User: The target is glycine cleavage system protein H from an unclassified Chloroflexota bacterium: MFKVKQGCWYSQAGMWVQLEDGLARAGVTDFAQQTSGDVAFVALPRPGSTIRQGASLGEIETVKVTFDVTSPVSGGVREVNPALEDSPELVNQDPYGAGWLVLVELSDWETDRANLLTAEQYLDVMRAQAEEEAKNR
The starting nanobody, numbered sequentially along its chain, is: QVQLVESGGGLVRTGGSLRLSCAASGSVSRFNLRKWYRQAPGLQREWIATILLGNTPTYASSVEGRFTGSRENEETVYLYLNNLEPEDTAVYYCEVFPGFFFKSYWGQGTQVTVSS

Here is the predicted structure of the unmutated complex.
């Protein structure tokens, strides 16, 4: 039932990364958003600010809890998704499309890529997460 | 049951060094993302480092250049604290971060005290 998009890189934290001609678009994976509950609010960085792989880039508030969003890449924030202010549910409804979070001017893609997963590797992470979640019910 | 243990804290003089360790056991040790935080009395918990599977950890600006993270294996990561100052005094915590919509696992913390 969970979808992964071919041609993307993935973080273990649950984000996808798609290269777009020297930029990277990133968002929450379908698997991650299915476990989150309905997204009510998304706090994203300002365009022009700097984010670093493994550091916070913002927060997602669901009906259950607020989650810190671990950045999958390093670079300068070119754009954040303006639709999410009024329509945060897009993260749930279209995580790989209209629910995207940030567009980043990459500063060190070689280093970022070394810490990211292919779609196949991310499927293995999803299985481990689902198994651990089943133990915690 | 997940066991997550920080160790290596202690009392050290300004300019000194310590090595903290974070050891995860059980099924969640297979989640590679480790984050280090610290909390001084009366302050909010501060993120200070993320240790990824690869070779290049990420640091908060407040500790960059002085602290170095490394991974020994799937279970254990280290945080090397160098050039310590009194403002580094805090309880240091390790988090095993399975993913941001999943419950994290935390250790009990290890106290670092830096005297002048």
């Amino acid at each position: 039932m969970f979808k992964v998009k071919q041609g993307c890189w993935y973080s273990q934290a649950g984000m996808w990364v798609q290269l777009e001609d020297g930029l990277a678009r990133a968002g929450v994976t379908d698997f991650a958003q299915q476990t989150s509950g309905d997204v009510a609010f998304v706090a994203l960085p300002r365009p022009g600010s700097t984010i670093r792989q493994g550091a916070s880039l913002g927060e997602i508030e669901t009906v259950k809890v607020t989650f810190d969003v671990t950045s999958p890449v390093s670079g300068g924030v070119r754009e954040v998704n303006p639709a999410l202010e009024d329509s945060p549910e897009l993260v749930n409804q279209d995580p790989y499309g209209a629910g995207w979070l940030v567009l980043v001017e990459l500063s060190d893609w070689e280093t970022d890529r070394a810490n990211l997963l292919t779609a196949e590797q991310y499927l293995d992470v999803m299985r481990a997460q689902a198994e651990e979640e089943a133990k915690n019910r | 049951q997940v066991q997550l243990v920080e160790s290596g804290g202690g009392l050290v003089r300004t300019g000194g060094s310590l090595r903290l360790s974070c050891a995860a056991s059980g099924s969640v040790s297979r989640f590679n993302l480790r984050k280090w935080y610290r909390q001084a009395p009366g302050l909010q918990r501060e993120w200070i480092a993320t240790i990824l599977l690869g070779n290049t950890p990420t640091y908060a600006s407040s500790v960059e250049g002085r602290f170095t993270g490394s991974r020994e294996n799937e279970e254990t990561v280290y945080l090397y604290l160098n050039n310590l100052e009194p403002e580094d005094t805090a309880v240091y915590y390790c988090e095993v971060f399975p993913g941001f919509f999943f419950k994290s696992y935390w250790g009990q913390g290890t106290q670092v005290t830096v005297s002048s």
How does it sit?

Advisor: Every structure and outcome here is computed, and none is measured. CDR1 lies along the target helix bearing A128 and E132. CDR2 meets target R52 to G54 and N115, while K35 hydrogen-bonds to target T70. In CDR3, F100, F101 and F102 cover a largely nonpolar patch including target V28, F31 and F67.

User: The first round swaps in L33S and F102Y. Better, worse or tie?

Advisor: Far worse, by prediction. Before, L33's backbone bonds to target Q12, and F102 rests against target F31, T35, Q129 and E133. The variant has no reliable pose, so neither swap can be singled out.

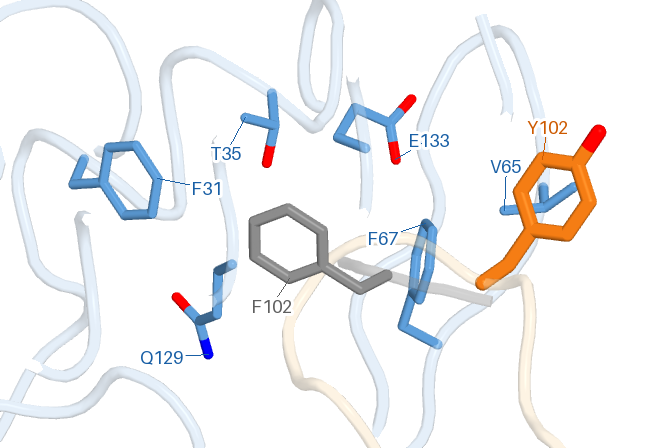
F102Y laid onto the earlier pose near target F31, T35, Q129 and E133, with the old side chain gray, the new orange and target residues blue. Throughout, dashed lines are the polar contacts of just the one model drawn; the discussion ignores those that don't recur across predictions.

User: Is L52Y worse than the best design so far?

Advisor: No, it is predicted to be equivalent. Tyrosine keeps leucine's packing on target Q53 and N115 and adds a bond to the target's G54 backbone. Two backbone bonds to target Q12 disappear, perhaps cancelling the gain.

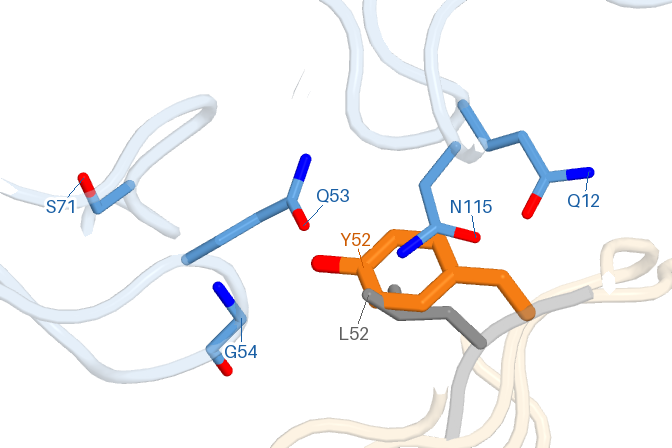
L52Y beside target Q53, G54 and N115.

User: Does Y105F compromise binding?

Advisor: Yes, in the prediction. This CDR3 tyrosine hydrogen-bonds to target E132 and N136. Phenylalanine lacks the hydroxyl and only leans on E132, possibly a poor place for a purely nonpolar ring.

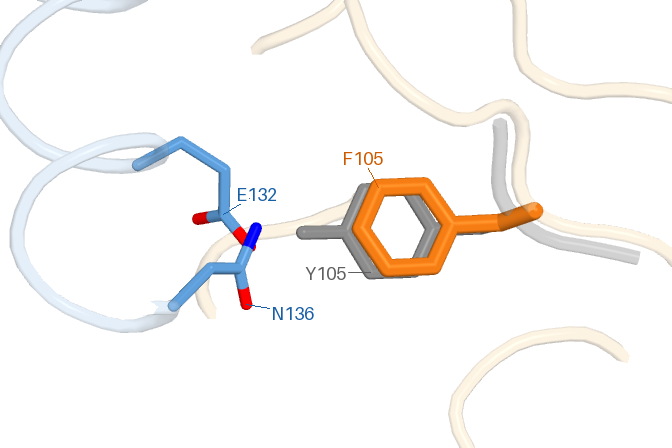
Y105F with target E132 and N136.

User: True or false: F31V, G99Q and F101M together strengthen binding.

Advisor: False; predicted binding weakens. Q99 reaches target G14, F31 and M126, which glycine does not. But V31 loses the ring's hold on target A128, Q129 and E132, M101 loses target A32, S36, I60 and F67, and the pose shifts. The swaps' separate effects are unknown.

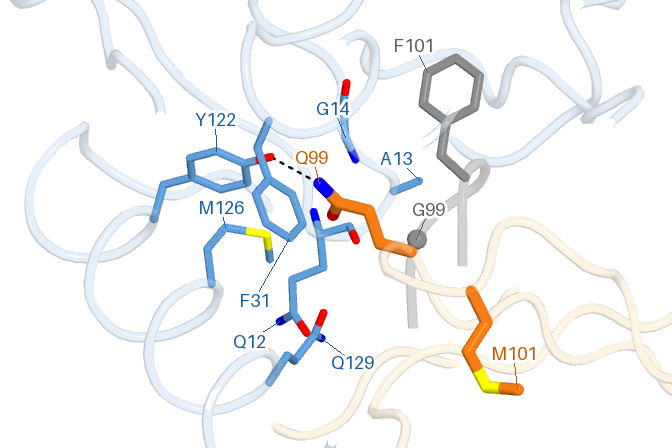
G99Q and F101M near target G14, F31 and M126.

User: Any binding benefit from K35I?

Advisor: None. It is a large predicted liability, leaving no dependable pose. Lysine packs against target T70 and hydrogen-bonds to it. Isoleucine is shorter and cannot make that bond, suggesting this spot needs a long, polar side chain.

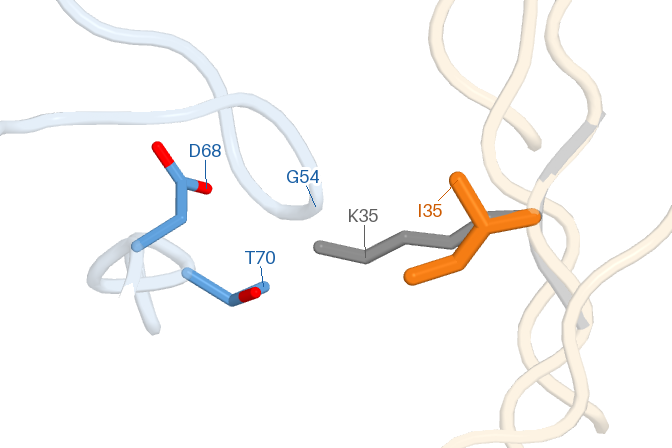
K35I laid onto the earlier pose, by target G54, D68 and T70.

User: Is binding better after T56L, or not?

Advisor: Not. It is modelled as worse. Threonine in CDR2 sits against target T111. With leucine that contact goes, a backbone bond to target N115 appears, and the pose shifts, costing CDR1 bonds to target A128 and K135. The larger side chain may fit poorly.

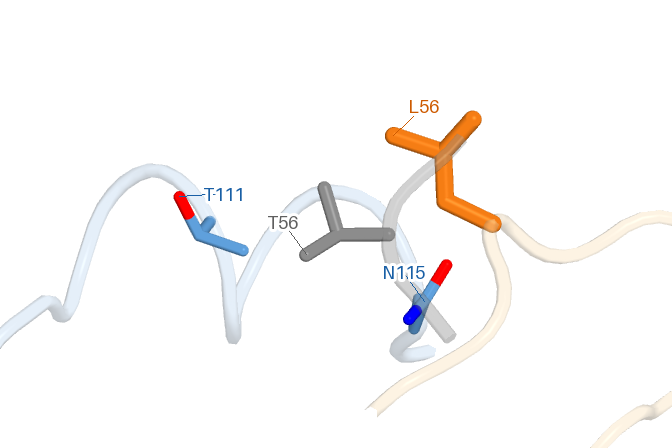
T56L with target T111 and N115.

User: How would you tag L53I with N55D: better, worse or tie?

Advisor: Predicted far worse, with no trustworthy pose. Both original CDR2 residues only graze target N115, so their contacts don't explain the drop.

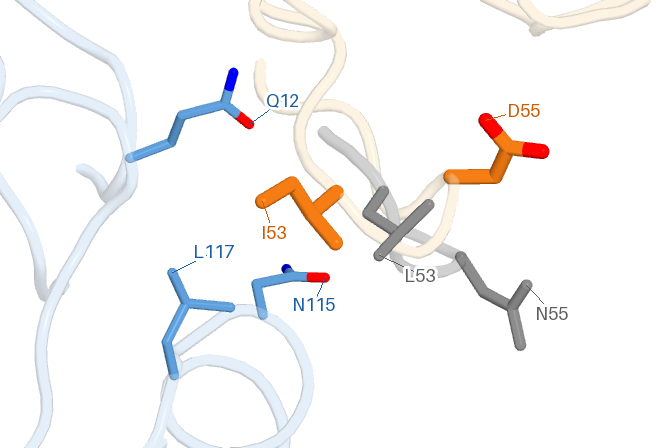
L53I and N55D near target Q12, N115 and L117.

User: Is the Y105N variant a worse binder?

Advisor: No, it is computed as level, and the starting design stays. Asparagine loses the bonds to target E132 and N136, yet the pose shifts and binder F31 finds target Q12 and V125. Those tyrosine bonds therefore seem dispensable and cannot alone explain Y105F.

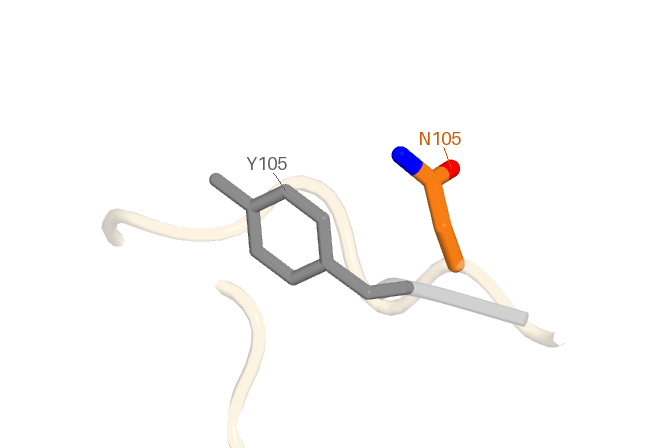
Y105N, with the old binder laid onto the new pose and no target residue close enough to draw.

User: Does F102L compromise binding?

Advisor: No, it is a predicted improvement and becomes the best design so far. Leucine keeps target Q129 and E133 but releases target F31 and T35. Binder F101 now reaches target F31, and F100 reaches target A32. A smaller side chain may let the neighbouring rings settle.

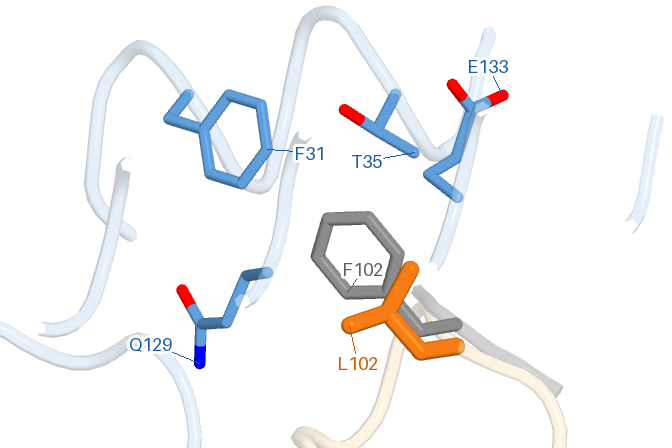
F102L among target F31, T35, Q129 and E133.

User: True or false: adding V28A, L53F and Y105D strengthens binding.

Advisor: False; it is expected to weaken. Position 28 has no stable contact either way. F53 packs on target Q12, whereas leucine skims target N115 and L117. D105 loses target E132, and binder R30 loses its salt bridge to target E131. Aspartate may be repelled by that acidic helix, though no swap is isolated.

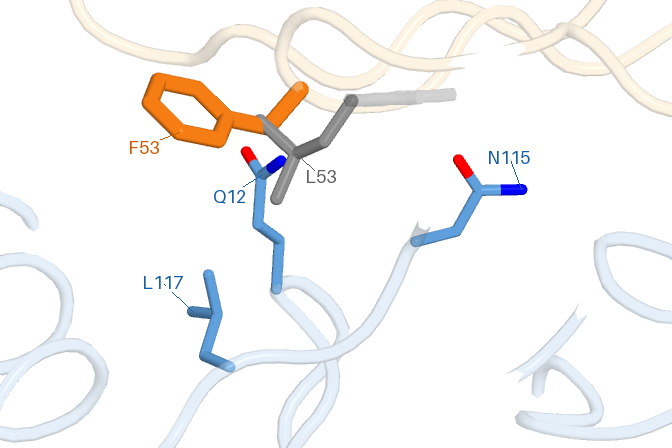
L53F near target Q12, N115 and L117.

User: Any benefit from L52R?

Advisor: None; the prediction is far worse. The nanobody takes a different pose, with arginine forming a salt bridge to target E59 instead of packing on target Q53 and N115. A charge seems ill suited to the original site.

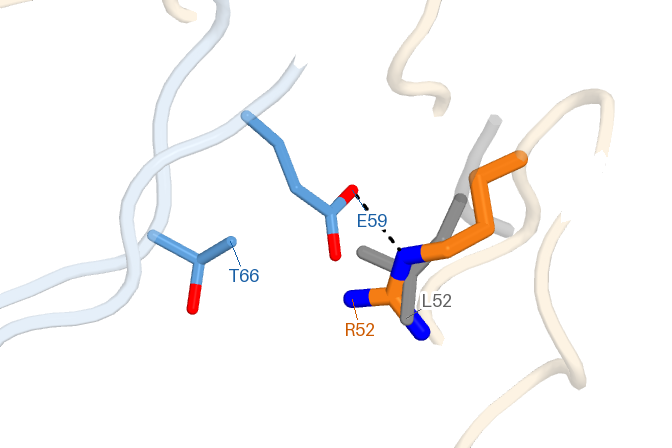
L52R near target E59 and T66, with the old binder laid onto the new pose.

User: Is binding better after L52F and F101T, or not?

Advisor: Better, by prediction, and both carry forward. F52 keeps leucine's partners, target Q53 and N115. T101 trades ring packing on target F31, A32 and T35 for contact with T35 and S36 and hydrogen bonds to target Q129 and E133. Framework W47 also gains target R52 and G54. Either swap, or both, could be responsible.

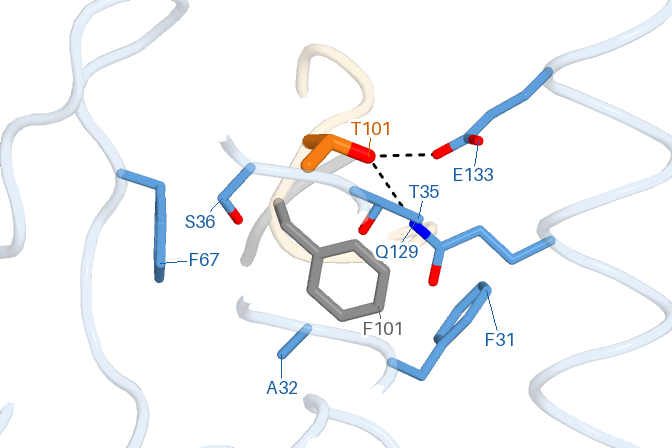
F101T among target T35, S36, Q129 and E133.

User: Next comes L53Y. Better, worse or tie?

Advisor: Better in the model, so it is kept. Both side chains merely brush target Q12, so local contacts don't explain it. The pose shifts, however, and K35 gains a salt bridge to target D68 and a bond to the target's G54 backbone, which may contribute.

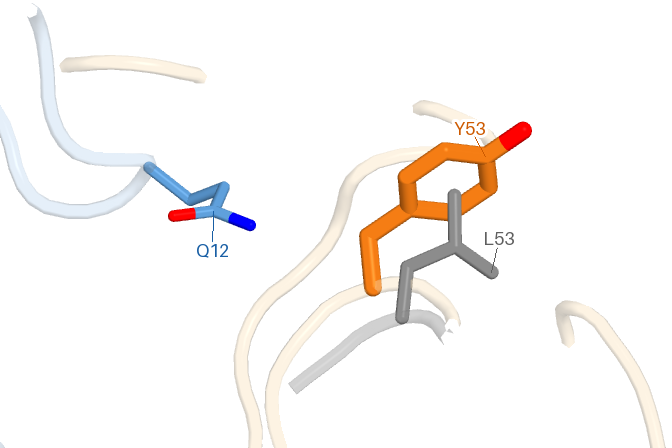
L53Y beside target Q12.

User: Is a variant with F31Y, F100G and K103R worse?

Advisor: No, it is predicted to be better, and all three join the best design so far. Y31 extends phenylalanine's contact with target V125 to L117 and Q121. G100 gives up broad packing, including target L117, Y122 and M126, but its backbone bonds to target Q12 and Y122. Removing the ring may let the loop approach more closely. Position 103 hardly reaches target F67 either way. The credit cannot be divided.

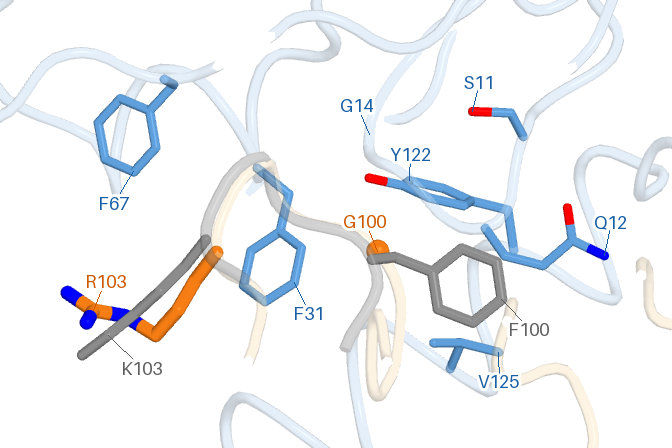
F100G and K103R with target Q12, F67, Y122 and V125.

User: Do Y31W and Y53V compromise binding?

Advisor: No, predicted binding matches, and neither is kept. W31 retains target L117 and V125, drops Q121, and bonds to target D124 and Q12. V53 packs on Q12 and bonds to it through its backbone, where tyrosine only grazes it. The added contacts bring no evident gain.

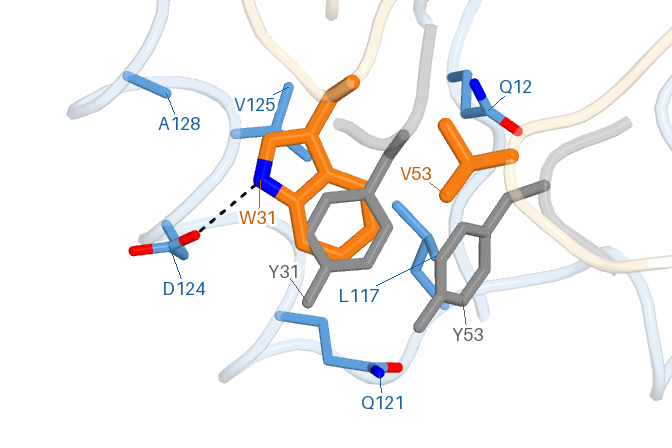
Y31W and Y53V near target Q12, L117, D124 and V125.

User: True or false: G54T with T101Q strengthens binding.

Advisor: False; computed binding is essentially unchanged, so both are left behind. T54 bonds to target N115, which glycine scarcely meets, but binder T56 loses its own bond there. T101 at this stage packs on target F31 and T35; glutamine keeps F31 and bonds to target T35, Q129 and E133. Either polar residue seems tolerated.

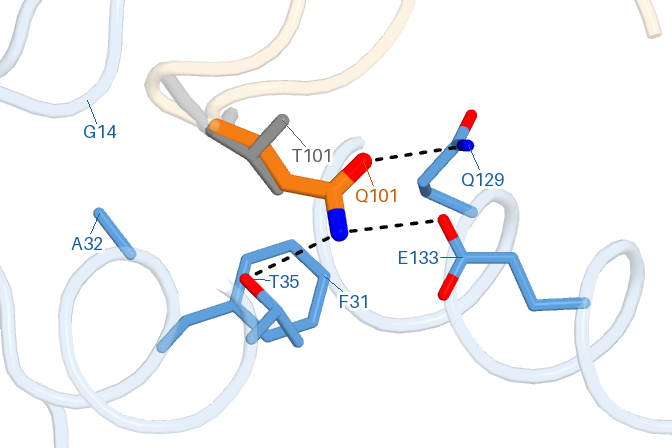
T101Q with target F31, T35, Q129 and E133.

User: Any benefit from F52D?

Advisor: None. It is a predicted liability. Aspartate bonds to target Q12 but abandons the ring's packing on target Q53 and N115. Together with arginine's result, this suggests the site prefers uncharged bulk.

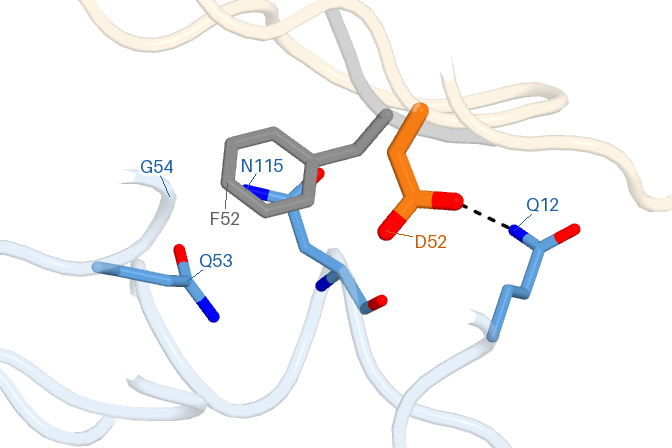
F52D near target Q12, Q53 and N115.

User: Which design is best overall?

Advisor: The one carrying F31Y, L52F, L53Y, F100G, F101T, F102L and K103R. It is predicted to bind far better than the start, with a confidently modelled interface: QVQLVESGGGLVRTGGSLRLSCAASGSVSRYNLRKWYRQAPGLQREWIATIFYGNTPTYASSVEGRFTGSRENEETVYLYLNNLEPEDTAVYYCEVFPGGTLRSYWGQGTQVTVSS

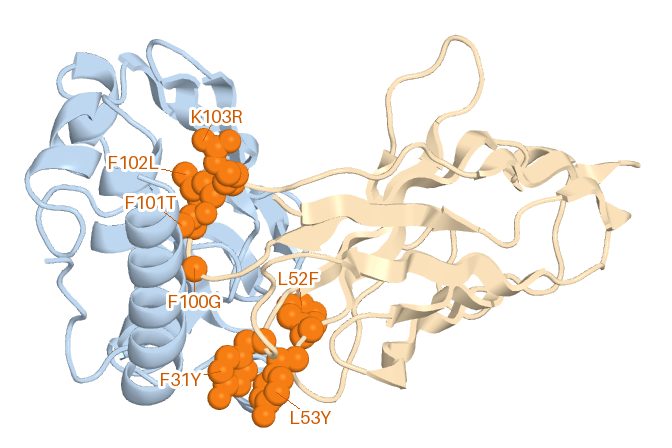
The final complex, with the target pale blue, the binder pale orange and side chains differing from the start as orange spheres.

User: What does this target want from a binder?

Advisor: The predictions favor lysine at binder position 35, reaching target G54, D68 and T70. Around it, W47, T50, T58, Y59 and E64 hold the target's R52 to A55 stretch, though these are never varied. Position 52 suits a large, uncharged side chain against target Q53 and N115, and 56 suits threonine against target T111. Tyrosine is favored at 53 despite little contact, and an aromatic residue at 31 covers target L117 and V125.

In CDR3, the predictions favor a less bulky tip: glycine at 100 bonding to target Q12 and Y122, a polar residue at 101 beside target F31 and T35, and leucine at 102, which ends up against target V28 and F67. The support for 31, 100 and 101 comes from combined swaps.

They disfavor charge at 52, isoleucine at 35, leucine at 56 and phenylalanine at 105, and extra hydrogen bonds alone do not reliably improve predicted binding.